User: The target is a MerR family transcriptional regulator from Chloroflexota, possibly a single domain, and the binder is a nanobody.

Target: MDQNPGQDEPCYVISVAAKSVELHPQTLRRYEEIGLIKPARASGRRLYSPRDLECLRKINRLVNDLGVNLAGVEVILNMSERMEYLQEEMDRMQAEFEAEIERLRRELERS

Starting nanobody: DVQLQASGGGSVQAGGSLRLSCVASQNIISRGASGWYRQVPGSQRERVALIYQEDIKYAGSVEGRFTISRDNAKNSIYLQMNNLKPEDSAVYYCRARWGGEYWGQGTQVTVSS

Modelled complex:
């Protein structure tokens, strides 16, 4: 399926991550302090994953483009996690429904 | 480092019980969806149980026999497995999601008849 490096693989140091998302490293430290992101640590250094960068870009858009305060950003990130959870459950339900349709189709073939 | 440590696996006779534990190194268990998955060699990993806020889901094959629970203070999730059957034999993995997806290293469960 996806052959890219894992989206959760920590591989970017703070200076590279900050440059990539167009934020100051100090801003990234603040976001960690208040719990908006949780970068990995290796030898005392913060390492950001590609998914951390996506999260940081979303935070940047909310704060700098839309004027959302940090309390509002936290709400939006929690809503995003809820939406992904619901999407996964909907996909699972669809797969279960499709499996049941196939089972019923085979029942009809026996007659 | 964000890590999930799974433990509690082992060998047991059919009808027996085991309790699996998974501890996160950071506070992510209370924030996102977490759960247990299992895999038999040559098959796809399947979801056994999931907990997210007040929602709890089980695979049909384990419902009534397995119970997932969570201790937010200890950053842990658990899987109580009762009335174990040989088909429950697998490597069990814990998973947590918050901003990213994290997997434990797995713990072997072997149920003999």
């Amino acid at each position: 399926m996806d052959q890219n490096p894992g989206q959760d693989e920590p591989c970017y140091v703070i200076s590279v991550a900050a440059k990539s998302v167009e934020l100051h490293p100090q801003t990234l430290r603040r976001y960690e302090e208040i719990g908006l992101i949780k970068p990995a640590r290796a030898s005392g250094r913060r390492l950001y994953s590609p998914r951390d960068l996506e999260c940081l870009r979303k935070i940047n858009r909310l704060v700098n483009d839309l004027g959302v305060n940090l309390a509002g950003v936290e709400v939006i990130l929690n809503m995003s996690e809820r939406m992904e959870y619901l999407q996964e459950e909907m996909d699972r339900m669809q797969a279960e429904f499709e499996a049941e349709i196939e089972r019923l189709r085979r029942e009809l073939e026996r007659s | 480092d964000v890590q999930l440590q799974a433990s509690g696996g082992g060998s047991v006779q059919a009808g027996g019980s085991l309790r699996l534990s998974c501890v996160a190194s950071q506070n992510i268990i209370s924030r996102g969806a977490s759960g247990w998955y299992r895999q038999v060699p040559g098959s796809q990993r399947e979801r056994v149980a999931l907990i997210y806020q007040e929602d709890i889901k089980y695979a049909g094959s384990v419902e009534g026999r397995f119970t997932i629970s969570r201790d937010n203070a200890k950053n842990s999730i658990y899987l109580q497995m009762n009335n174990l059957k040989p088909e429950d034999s697998a490597v069990y993995y814990c998973r947590a999601r918050w901003g990213g997806e994290y997997w434990g290293q797995g713990t072997q469960v072997t149920v003999s008849s």

Where is the site?

Advisor: It spans the target's helical face around E81, R82, Y85 and E88, plus a loop around K38. Numbering is sequential along each chain. All structures and binding effects here are computed estimates awaiting experimental confirmation.

User: Is the nanobody a worse binder after Y52R?

Advisor: Yes, it is predicted to bind far worse. In CDR2, Y52 packs against target R82 and Y85 and hydrogen-bonds to R82's backbone. The mutant has no reliable pose, suggesting that the ring's fit matters.

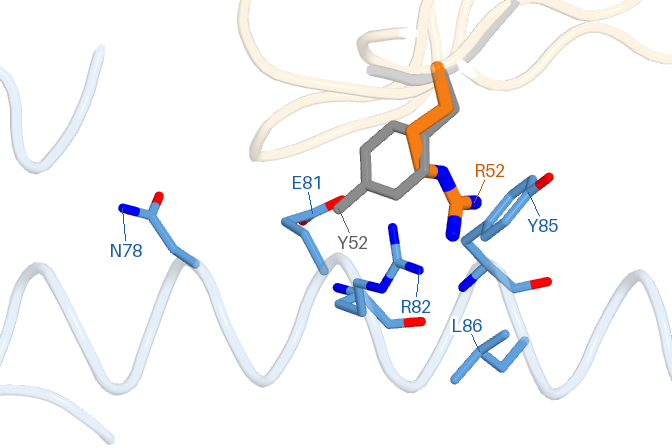
Y52R overlaid on the parent's pose near target R82 and Y85, with old side chains gray, new ones orange and target residues blue. These views use one predicted model apiece and draw its polar contacts as dashes; the description keeps to bonds found in a majority of the models.

User: Say what A33G, K57N and R95A do to the interaction.

Advisor: They greatly loosen the predicted interaction, leaving placement uncertain. A33 and K57 only graze target Y85, while alanine cannot keep R95's salt bridge to target E88. The blame cannot be apportioned.

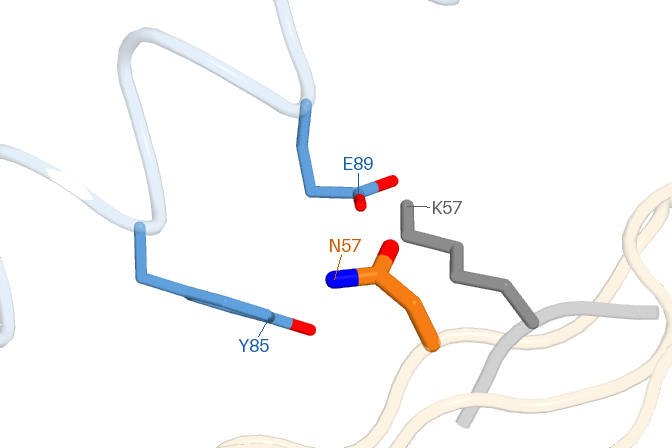
K57N beside target Y85 and E89.

User: Would Y52V, D55K and E101D tighten or loosen the grip?

Advisor: Loosen it sharply, with no dependable pose predicted. Y52 and D55 both pack on target Y85, and D55 hydrogen-bonds to it, so removing a ring and reversing a charge may disrupt that patch. E101 bonds to target D8 through its backbone.

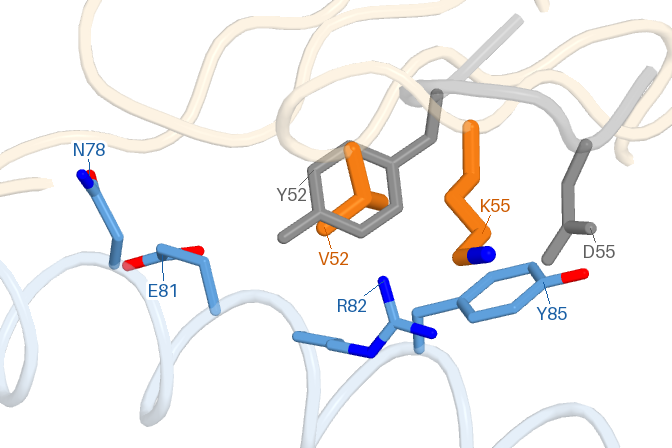
Y52V and D55K near target R82 and Y85.

User: Is binding worse after N27L, R31D and R97N?

Advisor: Yes, predicted binding is far worse, and the pose is unresolved. N27 brushes target K38. R31 pairs with target E74, and R97 with target E84 and E88. Both positive charges go, though neither loss is tested alone.

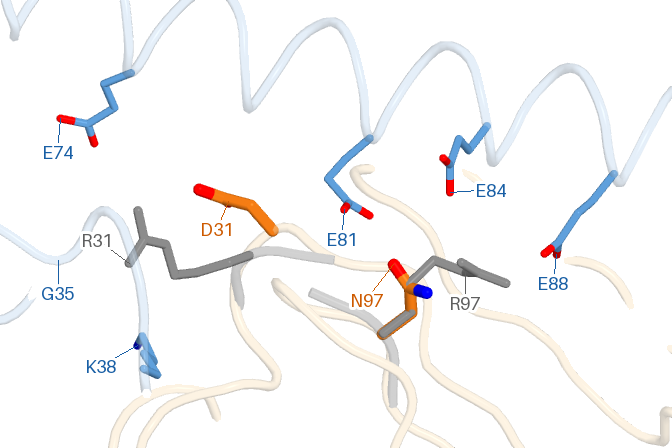
R97N and R31D overlaid on the parent's pose near target E74, E84 and E88.

User: What do G99H, E101Q and Y102F do to the interaction?

Advisor: They tighten it in the model, making this mutant the parent. In CDR3, H99 keeps glycine's backbone bond to target E81, adds packing on target C55 and L77, and bonds to L77's backbone. That added surface may outweigh position 101's lost bond to target D8, which Q101 and F102 merely skim.

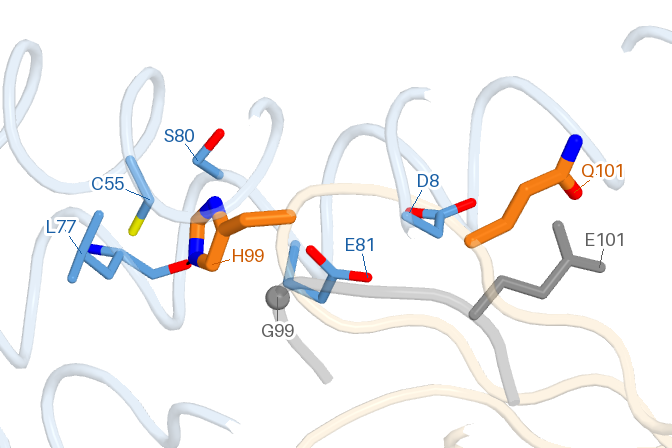
G99H and E101Q with target D8, C55, L77 and E81.

User: Would N27Q, R97V and W98D tighten or loosen the grip?

Advisor: Loosen it greatly, by prediction, with no settled pose. N27's contact is marginal, but valine cannot bond to the acids R97 reaches. W98 packs on target L77, N78 and E81, where a small, negative aspartate seems ill suited.

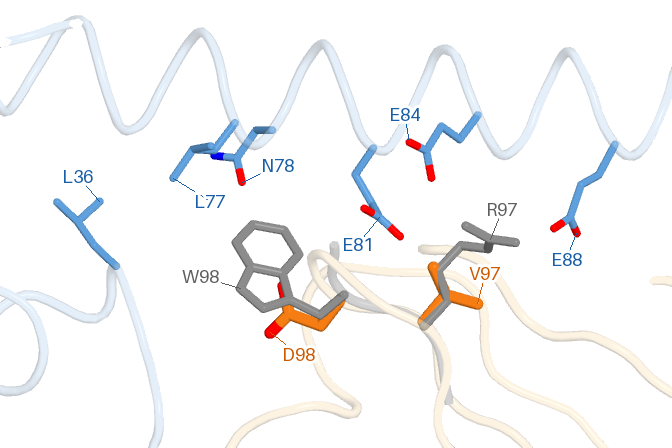
W98D and R97V overlaid on the parent's pose near target L77, E81 and E84.

User: Is binding worse after N27W, D55L and Q101H?

Advisor: Yes, it is predicted to be worse. W27 gains packing on target G35 and K38, and H101 makes only faint contacts. L55 still packs on target Y85 but cannot hydrogen-bond, and R31 loses its salt bridge to target E74. Those polar losses may outweigh the gain.

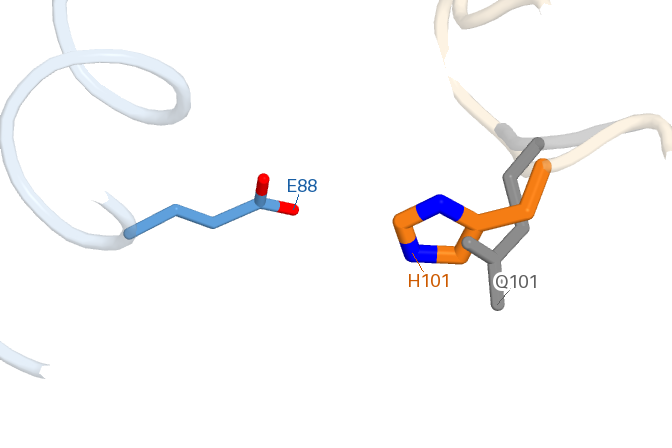
Q101H beside target E88.

User: Say what I29F, R31P and R97H do.

Advisor: They greatly tighten the predicted interaction, and this mutant becomes the parent. H97 trades arginine's salt bridges for hydrogen bonds to target E81 and E84. In CDR1, P31 gives up bonds to target G35 and E74 and packs on target K38, which binder N27 and I28 now also engage. Position 29 still makes no steady contact. Proline may shape the loop and remove a positive charge near that lysine, but the credit cannot be divided.

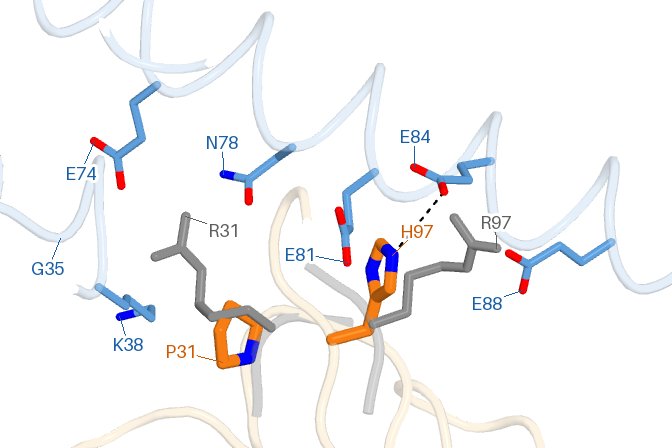
R97H and R31P with target K38, E74, E81 and E84.

User: Would L50I, Y52L and D55L tighten or loosen the grip?

Advisor: Loosen it markedly, with no trustworthy pose predicted. All three original residues contact target Y85. The replacements offer neither a ring nor a hydrogen-bonding side chain, so hydrophobicity alone seems insufficient.

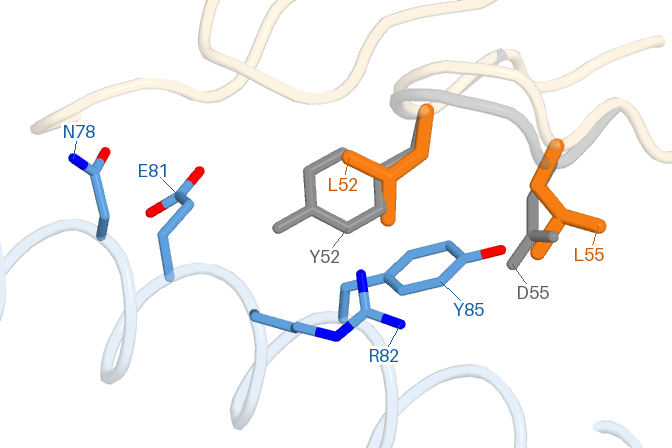
Y52L and D55L overlaid on the parent's pose near target R82 and Y85.

User: Is binding worse after N27E?

Advisor: No, it is predicted to be about the same, and the parent keeps N27. Both residues bond to target K38 through their backbone, which probably explains the tolerance.

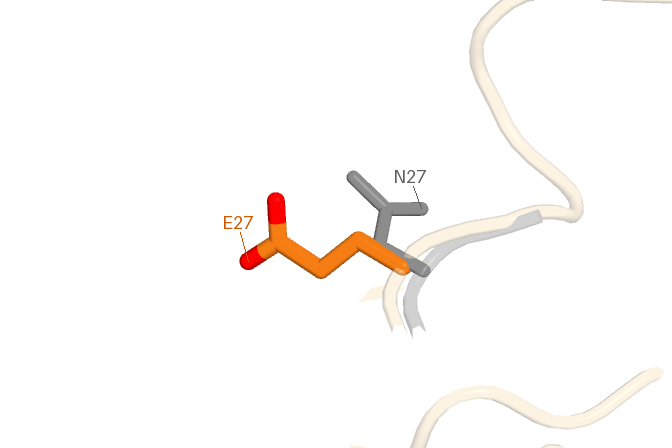
N27E, with no target residue close enough to draw.

User: What do D55E, G100P and F102I do to the interaction?

Advisor: They loosen it severely in the model, leaving the pose in doubt. Glutamate lengthens the side chain bonding to target Y85, proline constrains CDR3 near target D8, and isoleucine removes the ring lying against target K38. Any could contribute.

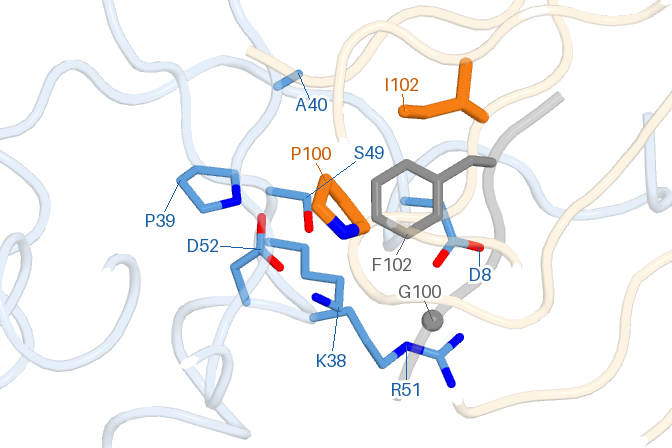
G100P and F102I overlaid on the parent's pose near target D8, K38 and R51.

User: Would G32S, K57R and F102V tighten or loosen the grip?

Advisor: Loosen it greatly, with no convincing placement predicted. G32 hardly touches target E81, and K57 grazes target Y85 and E89. Losing F102's ring against target K38 is a plausible cause, though unisolated.

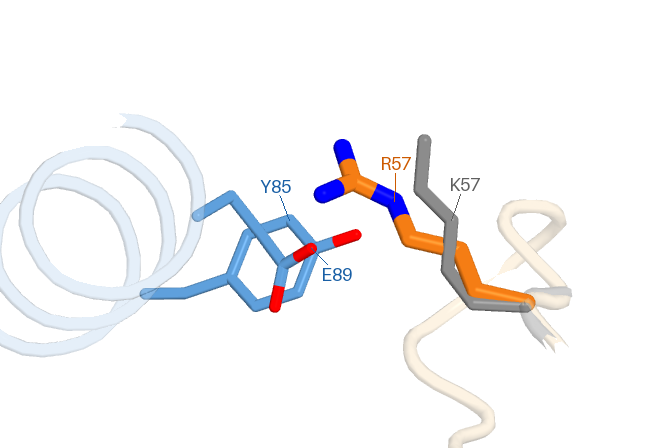
K57R overlaid on the parent's pose near target Y85 and E89.

User: Is binding worse after G100M?

Advisor: Yes, it is predicted to be far worse, without a credible pose. G100 only brushes target D8 and R51. Since the proline-bearing mutant also suffers, this position may need glycine's small size or backbone freedom.

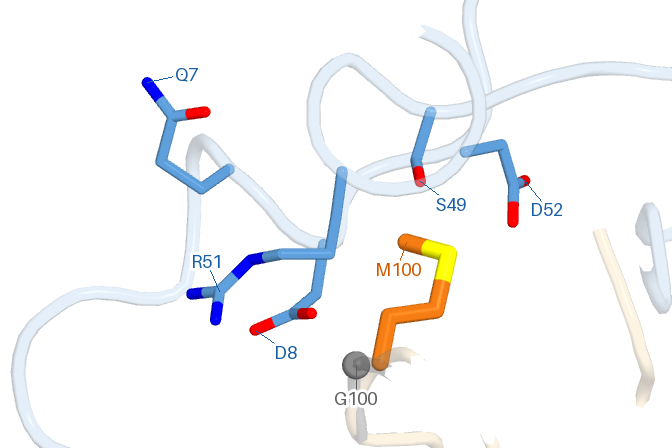
G100M overlaid on the parent's pose near target D8 and R51.

User: Say what Q53Y does to the interaction.

Advisor: It tightens the modelled interaction, giving a new parent. Local contacts don't explain why: glutamine's hydrogen bond to target R82 disappears, and tyrosine just skims target N78. Elsewhere, binder D1 shifts to bond with target E32 and R41, while binder Q26 loses its bond to target P39.

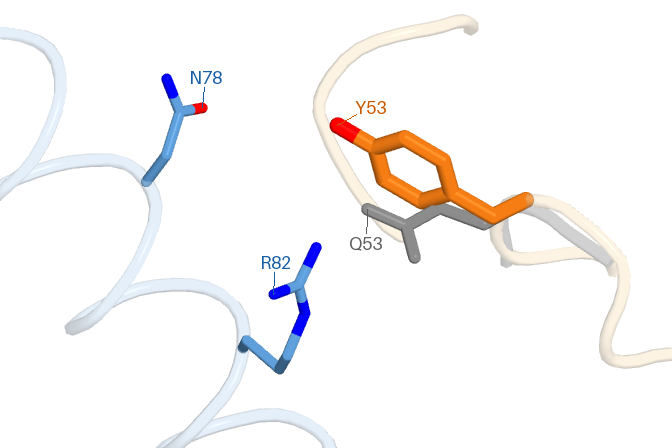
Q53Y beside target N78 and R82.

User: Would I28T, Y52W and R95K tighten or loosen the grip?

Advisor: Loosen it steeply, by prediction, with placement unclear. I28 packs on target K38, and R95 now scarcely touches target E88. Tryptophan keeps position 52 aromatic but may fit poorly against target R82 and Y85, although the other edits cloud that inference.

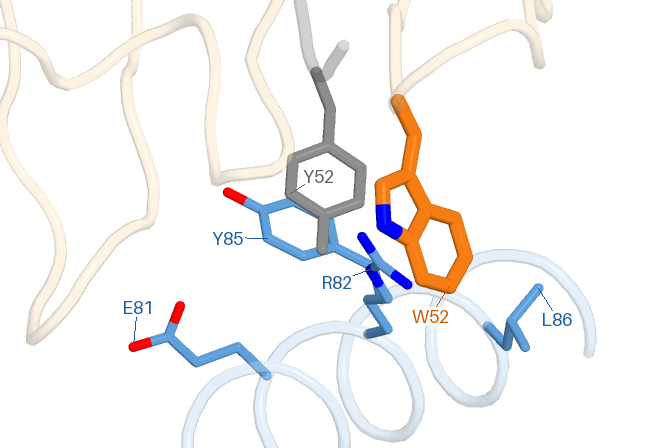
Y52W near target R82 and Y85.

User: Is binding worse after G32L, W98S and Q101V?

Advisor: Yes, predicted binding is far worse, with no firm pose. W98 spans target K38, L77, N78 and E81 and bonds to target L36's backbone, a reach serine cannot match. Leucine adds bulk near target E81, and valine may disturb Q101's contact with target D8.

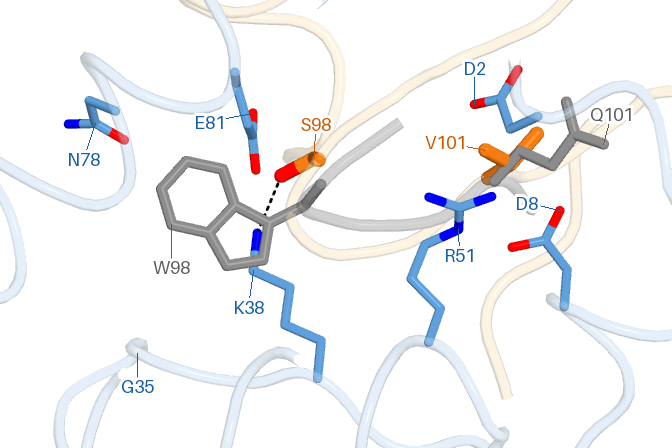
W98S and Q101V near target D8, K38, N78 and E81.

User: Which design is best, and what does this target want?

Advisor: The best carries I29F, R31P, Q53Y, R97H, G99H, E101Q and Y102F, and is predicted to bind far better than the start.

Final nanobody: DVQLQASGGGSVQAGGSLRLSCVASQNIFSPGASGWYRQVPGSQRERVALIYYEDIKYAGSVEGRFTISRDNAKNSIYLQMNNLKPEDSAVYYCRAHWHGQFWGQGTQVTVSS

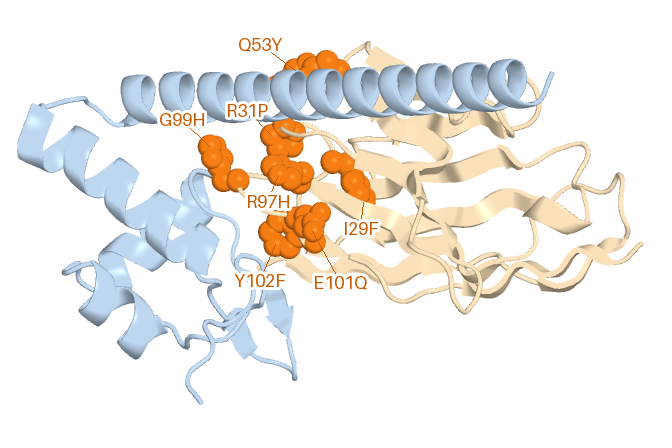
The final complex, with the target pale blue, the binder pale orange and changed side chains as orange spheres.

The predictions favor surrounding target Y85 with binder L50, Y52 and a hydrogen-bonding D55, while framework R47 pairs with target E89. In CDR3, they favor polar H97 against target E81 and E84, a broad W98 against target L77 and N78, and H99 against target C55 and L77. Target K38 suits nonpolar packing from binder I28 and F102, and the binder's N-terminus engages target R41.

They argue against replacing Y52 or G100, each costly as a lone edit. Evidence against changing D55 or shrinking W98 and F102 comes only from combined edits. Extra salt bridges are not automatically better, since the largest predicted gain gives some up.